# Editing a nanobody against the toxin CcdB

The starting design is a nanobody of 120 residues that meets its target, the bacterial toxin CcdB, mainly through its CDR2 and CDR3 loops.

Target sequence: MARYDVFRNAAPRGGRDTPFLLDVQADLLSSLCTRVVVPLRLASGIPRPARTLQPCFTVGGVDVVMDTPAIVGAPVGALGERVGSLAPDGAVILAAIDLLLTGA

Starting nanobody: QVQLVESGGGLVQPGGSLRLSCAASGFTFSKYAMSWVRQAPGEGFEWVSSILPDGATYDGDSAKGRFTTSRDDAKNTLYLQMSNLQPEDTGVYYCATPTTGSRGSGYSSWGQGTQVTVSS

Co-folded model of the target and the binder:
Amino acid sequence: MARYDVFRNAAPRGGRDTPFLLDVQADLLSSLCTRVVVPLRLASGIPRPARTLQPCFTVGGVDVVMDTPAIVGAPVGALGERVGSLAPDGAVILAAIDLLLTGA
Amino acid sequence: QVQLVESGGGLVQPGGSLRLSCAASGFTFSKYAMSWVRQAPGEGFEWVSSILPDGATYDGDSAKGRFTTSRDDAKNTLYLQMSNLQPEDTGVYYCATPTTGSRGSGYSSWGQGTQVTVSS
């Protein structure tokens, strides 16, 4: 698995409102039993996403919002099948995380 | 070469049902998300539904509760079961392979579409 890979949400609560998890952990740290992920929530659940902080994507034809304030360490077992990569959007993703953590 | 061929469209009365099929070839169908997209006359494309490789489905607002999307990976076929059809559902229905990326990324391949007309 690599940074900016997108996974199905395999958590026990199901993934209806949060169908995917975006891996934002540096590849150097890939031996850990957890990954730092950001939930990709259905766009209908966040109708007014905050500019820059909550960017919008489409994954497998499903419109989602990167819910950056909900960034979390997830056990690897909560990561389902890899469904794609947002690596081309890495700058937008990092800008959201930078805003969350540093204000910049 | 990727090929997507829709069938099953036709004329139905309001409240009626139709089942659309999309025969896929030229790629490993079971590994890809698939979408149904429709276009009403004189309007832009509207996302109807998507189905992920694991079979999970996500529906657009117009489809919720009335349409069921399924896939048969052994037959490389995508299905859309439509029920309680209304005149607003009239349009050309396409199957497509969605991309992943910025919102509005769209689709990498499209079928030629099948016409659905809901009229008394």

Numbering runs sequentially along each chain, with no antibody scheme. Every structure and outcome here is a computed prediction, and none has been measured.

The binder's A33, S50 and P98 gather around a target loop made of G60 and G61. On one side, CDR3 runs along a target strand, with G101 and R103 pairing backbone to backbone with the target's T58 and C56. On the other, CDR2 sets L52 against the target's R8 and F20, forms a salt bridge from D54 to R8, and lays Y58 on the target's R16, L42 and V62.

## Step 1

Q: How does L52I, in CDR2, compare with the starting design?

A: It ranks far lower. Leucine packs against the target's R8 and F20, whereas the isoleucine variant has no reliable pose. The two are equal in size, but isoleucine branches nearer the backbone, so this spot may be sensitive to shape. The start remains the running best.

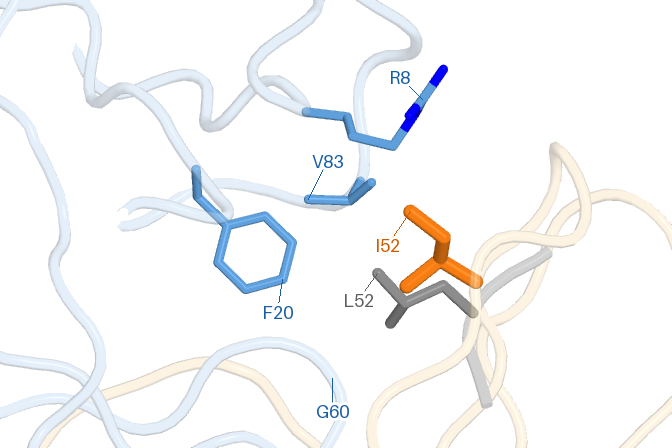
L52I beside the target's R8 and F20, with the old side chain in gray, the new one in orange and target residues in blue. Throughout, dashed lines are the polar contacts of just the one model drawn; the discussion ignores those that don't recur across predictions.

## Step 2

Q: What happens with R103Y, in CDR3?

A: The calculation strongly disfavors it. Arginine rests on the target's C56 and shares a backbone hydrogen bond with it. With tyrosine, the binder cannot be placed with confidence. A rigid, neutral ring may be a poor substitute for a flexible, positive chain, and R103 stays.

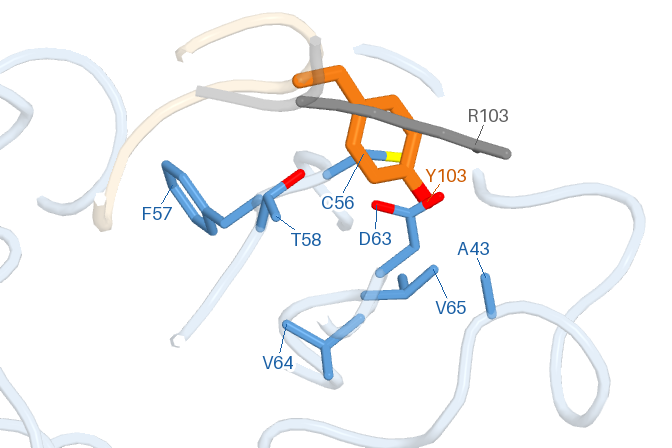
R103Y with the target's C56, F57 and D63.

## Step 3

Q: How does T100R fare in CDR3?

A: It ranks far below the running best. Threonine sits against the target's V59 and L86 and hydrogen-bonds to the backbone of G60. Arginine yields no dependable pose, perhaps because it is too long for this space. The edit is dropped.

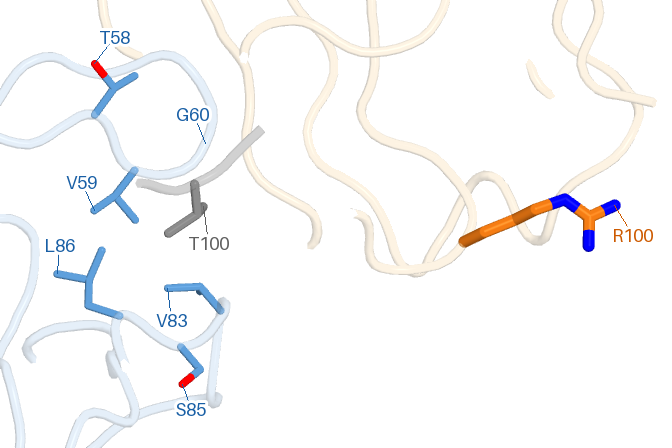
T100R, laid onto the earlier design's pose, near the target's V59, G60 and L86.

## Step 4

Q: What does A56L do in CDR2?

A: It is disfavored by the calculation. Alanine only grazes the target's R8, and the leucine variant's placement is uncertain. So light a contact does not explain the loss, though the extra bulk could disturb the loop. Alanine is kept.

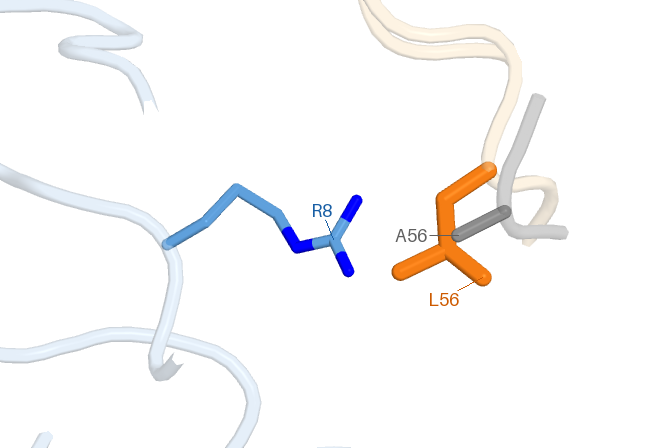
A56L next to the target's R8.

## Step 5

Q: Where does S102R, in CDR3, rank?

A: It ranks higher. Serine hydrogen-bonds to the target's D89. Arginine gives up that bond but lies against F57, D89 and V92. Its long stem probably covers nonpolar surface that serine cannot reach, and its charge may suit the acidic D89, although no salt bridge is modelled. S102R joins the running best.

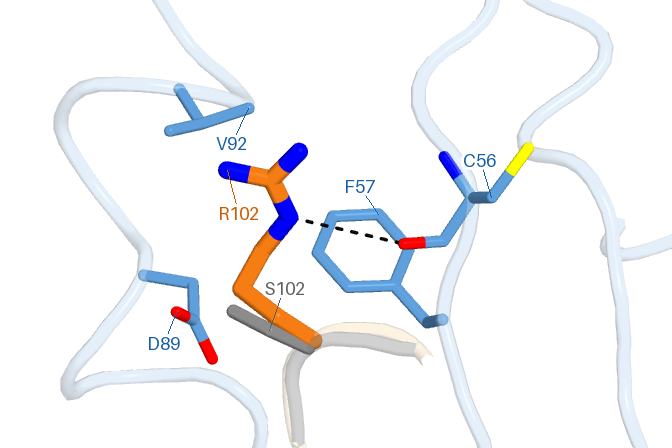
S102R among the target's F57, D89 and V92.

## Step 6

Q: What is the effect of R103H?

A: It ranks lower. In the running best, R103 now packs against the target's C56, F57 and D63 and forms a salt bridge with D63. Histidine keeps the packing and the backbone bond to C56, but offers D63 only a hydrogen bond. Losing the charge pair is the likely cost, and arginine stays.

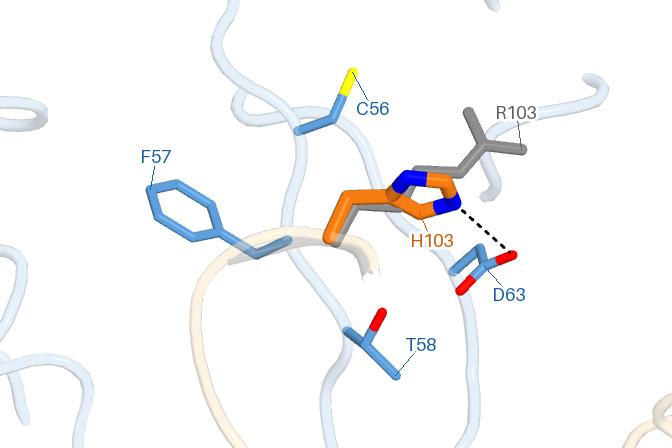
R103H with the target's C56, F57 and D63.

## Step 7

Q: How does R102V compare with the running best?

A: The calculation disfavors it. Valine still touches the target's F57 and D89 but no longer reaches V92. A short nonpolar side chain seems unable to replace arginine's length and charge, so R102 is retained.

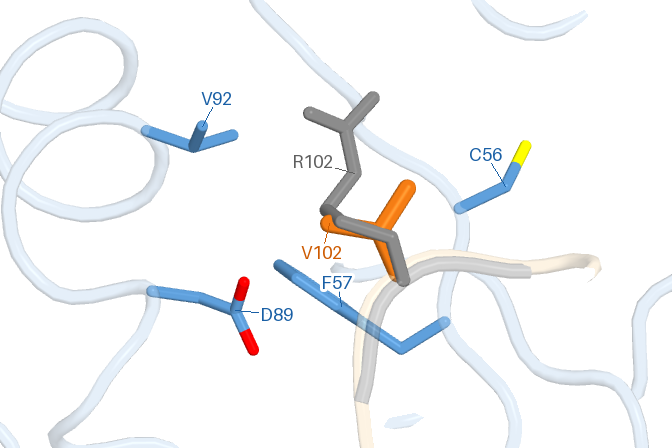
R102V near the target's F57, D89 and V92.

## Step 8

Q: What comes of R103V?

A: It ranks far lower. Valine cannot form arginine's salt bridge with the target's D63, and the variant has no trustworthy pose. That makes the cause hard to read, but the result fits a need for a long side chain that can engage D63. The running best is unchanged.

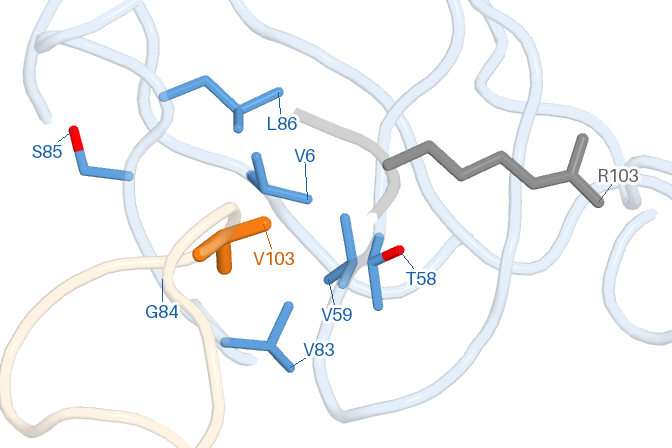
R103V, laid onto the earlier design's pose, with the target's T58, V59 and L86.

## Step 9

Q: How does P53T fare in CDR2?

A: It is favored by the calculation. Proline hardly meets the target's E81, while threonine hydrogen-bonds to it. The binder's Y58 also regains its packing against the target's R16. Proline has no hydrogen-bond donor, so supplying one near a carboxylate plausibly helps, as may a freer backbone. P53T is carried forward alongside S102R.

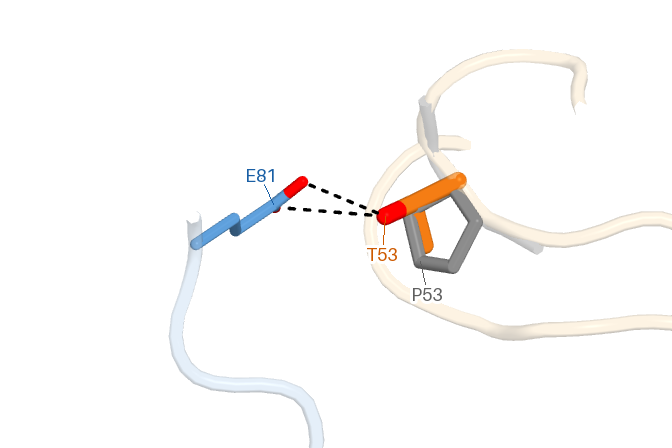
P53T beside the target's E81.

## Step 10

Q: What follows from R103E?

A: The design ranks much lower. Glutamate preserves the backbone bond and packing with the target's C56, but loses the packing on F57 and D63 and puts a negative charge close to D63. Repulsion in place of a salt bridge probably accounts for the drop, and the edit is discarded.

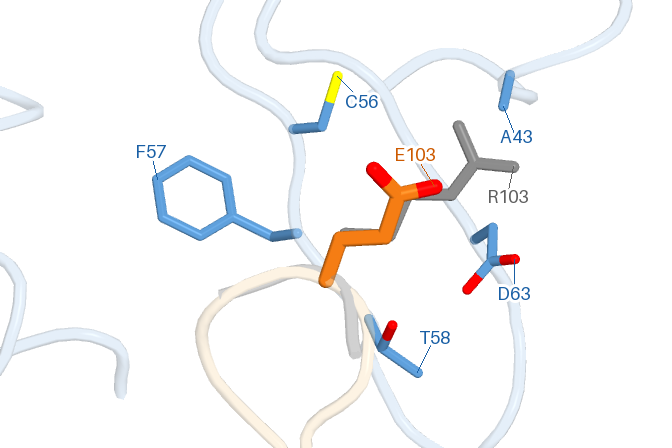
R103E near the target's C56, F57 and D63.

## Step 11

Q: What does Y58F do in CDR2?

A: It ranks about level with the running best. Phenylalanine keeps tyrosine's packing on the target's P19, L42 and V62 but loses R16. The binder's S50 shifts its hydrogen bond from the backbone of target G61 to that of G60 and stops packing on G61. The binder's D54 settles against the target's R8, while nearing the like-charged E81. The ring appears to matter more than its hydroxyl. With no gain, Y58 stays.

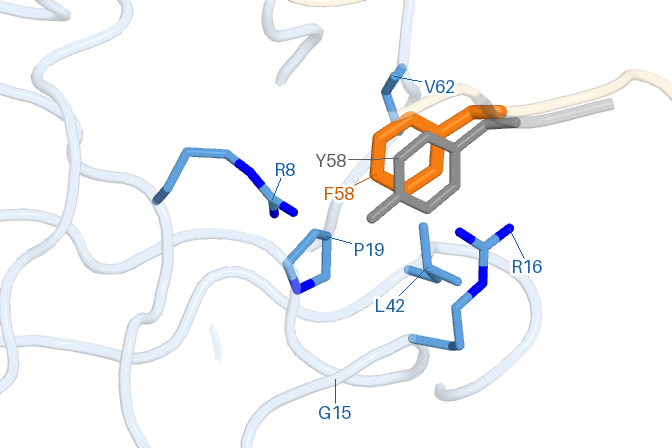
Y58F among the target's R16, P19, L42 and V62.

## Step 12

Q: Where does T100N rank?

A: It ranks higher. Like threonine, asparagine packs against the target's V59 and hydrogen-bonds to the backbone of G60, but it lets go of L86. These contacts do not explain the gain. Taken with T100R, the result suggests that a compact polar residue suits this position. T100N enters the running best.

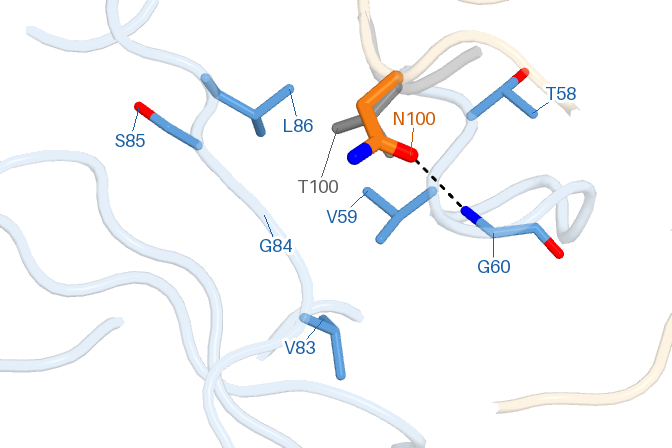
T100N with the target's V59, G60 and L86.

## Step 13

Q: What is the effect of T57Y, in CDR2?

A: The ranking is essentially unchanged. Both residues hydrogen-bond to the target's R16 through their own backbone. That bond needs no particular side chain, which probably explains why the larger ring makes little difference. T57 is kept.

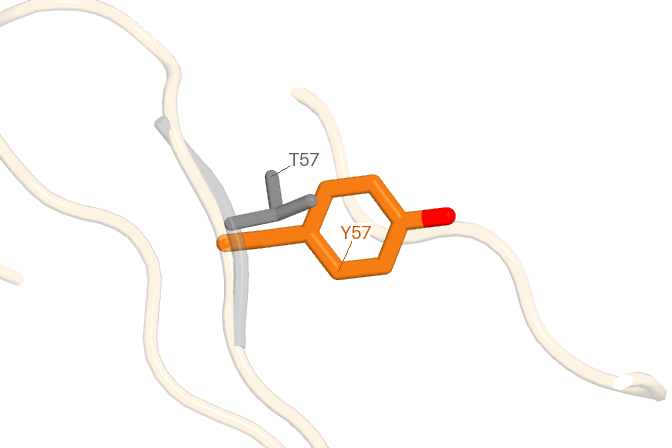
T57Y, with no target residue close enough to be drawn.

## Step 14

Q: How does S35E, in CDR1, fare?

A: It is heavily disfavored by the calculation. Serine just brushes the target's G60 and G61, and the glutamate variant finds no convincing pose. A longer, charged side chain may crowd this loop, where glycines offer no countercharge. Serine remains.

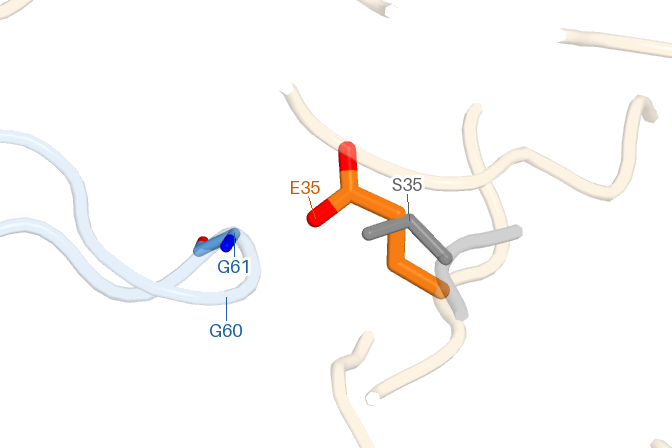
S35E beside the target's G60 and G61.

## Step 15

Q: How does R103E compare now that the running best includes T100N?

A: Again it ranks far lower. Glutamate holds on to the target's C56, but arginine's packing and salt bridge with D63 give way to two negative charges close together. The apparent preference for a positive charge survives the nearby edit, and R103 stays.

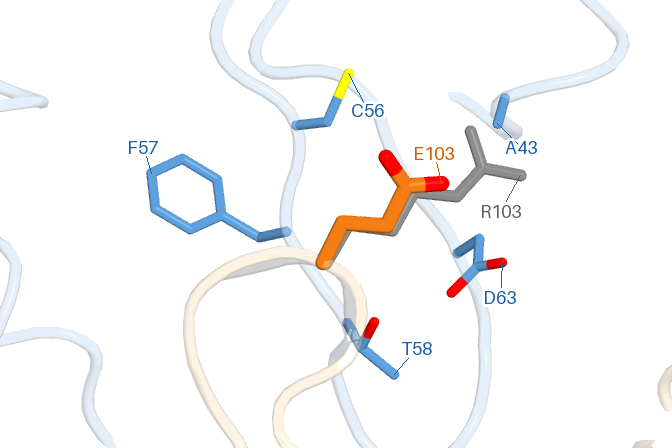
R103E with the target's C56 and D63.

## Step 16

Q: What happens with R102Y?

A: The calculation disfavors it. Tyrosine keeps the packing on the target's F57, D89 and V92, adds P55, and bonds to D89 through its backbone. The binder's G104 also gains a backbone bond to the target's T58. However, the hydrogen bond R102 now makes to the backbone of target C56 disappears, and the neighboring R103 loses its packing on C56 and D63 along with its salt bridge. Those losses seem to outweigh the gains, so R102 is kept.

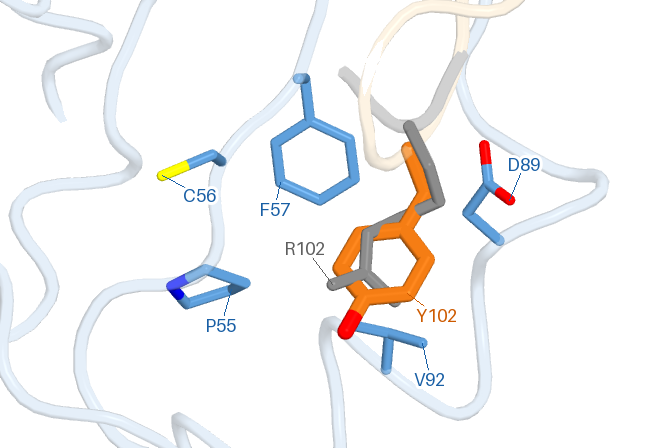
R102Y among the target's P55, C56, F57, D89 and V92.

## Step 17

Q: What does L52Q do?

A: It ranks far below the running best. Leucine packs against the target's R8, F20 and G60. Glutamine keeps R8 and hydrogen-bonds to the backbone of G60, but leaves F20, and the binder's Y58 loses its packing on the target's R16. Together with L52I, this suggests the site needs both leucine's nonpolar character and its shape. L52 stays.

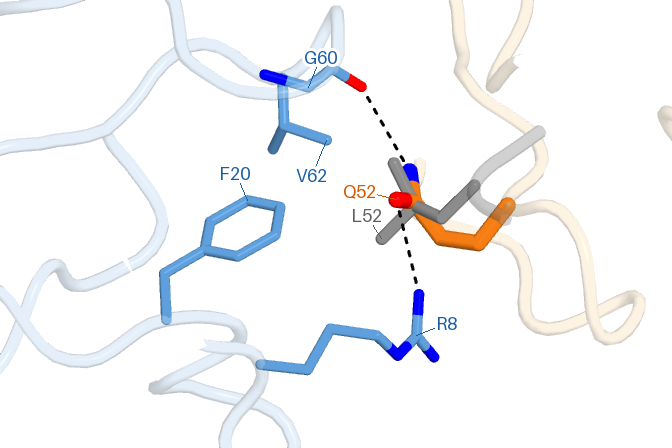
L52Q near the target's R8, F20 and G60.

## The resulting design

The best design overall carries P53T + T100N + S102R. It ranks far higher than the start, and its interface is predicted with confidence.

Final nanobody: QVQLVESGGGLVQPGGSLRLSCAASGFTFSKYAMSWVRQAPGEGFEWVSSILTDGATYDGDSAKGRFTTSRDDAKNTLYLQMSNLQPEDTGVYYCATPTNGRRGSGYSSWGQGTQVTVSS

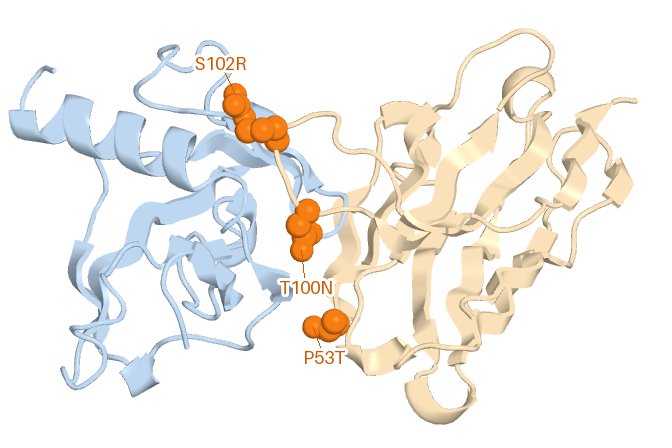
The whole final complex, with the target in pale blue, the binder in pale orange and the side chains that differ from the start as orange spheres.

## What this target wants from a binder

The predictions favor a CDR3 that pairs its backbone with the target's C56 and T58 and carries arginine at both 102 and 103. R102 spans the target's F57, D89 and V92, while R103 supplies a positive charge for D63. Position 100 does best with a compact polar residue, asparagine among those tried, bonding to the backbone of target G60.

In CDR2, they favor leucine at 52 against the target's R8 and F20, and threonine at 53 as a hydrogen-bond donor to E81. An aromatic ring at 58 covers the target's L42 and V62, with tyrosine and phenylalanine ranking alike, and position 57 accepts threonine or tyrosine. The salt bridge from D54 to the target's R8 and the contacts of A33, S50 and P98 with the glycine loop complete the modelled interface, though no edit tests them.

The calculation argues against replacing either arginine, and a negative charge facing the target's D63 is heavily disfavored. It also disfavors isoleucine or glutamine at 52, arginine at 100, glutamate at 35 and leucine at 56. The last two show that a small residue making little contact does not necessarily leave room for a larger one.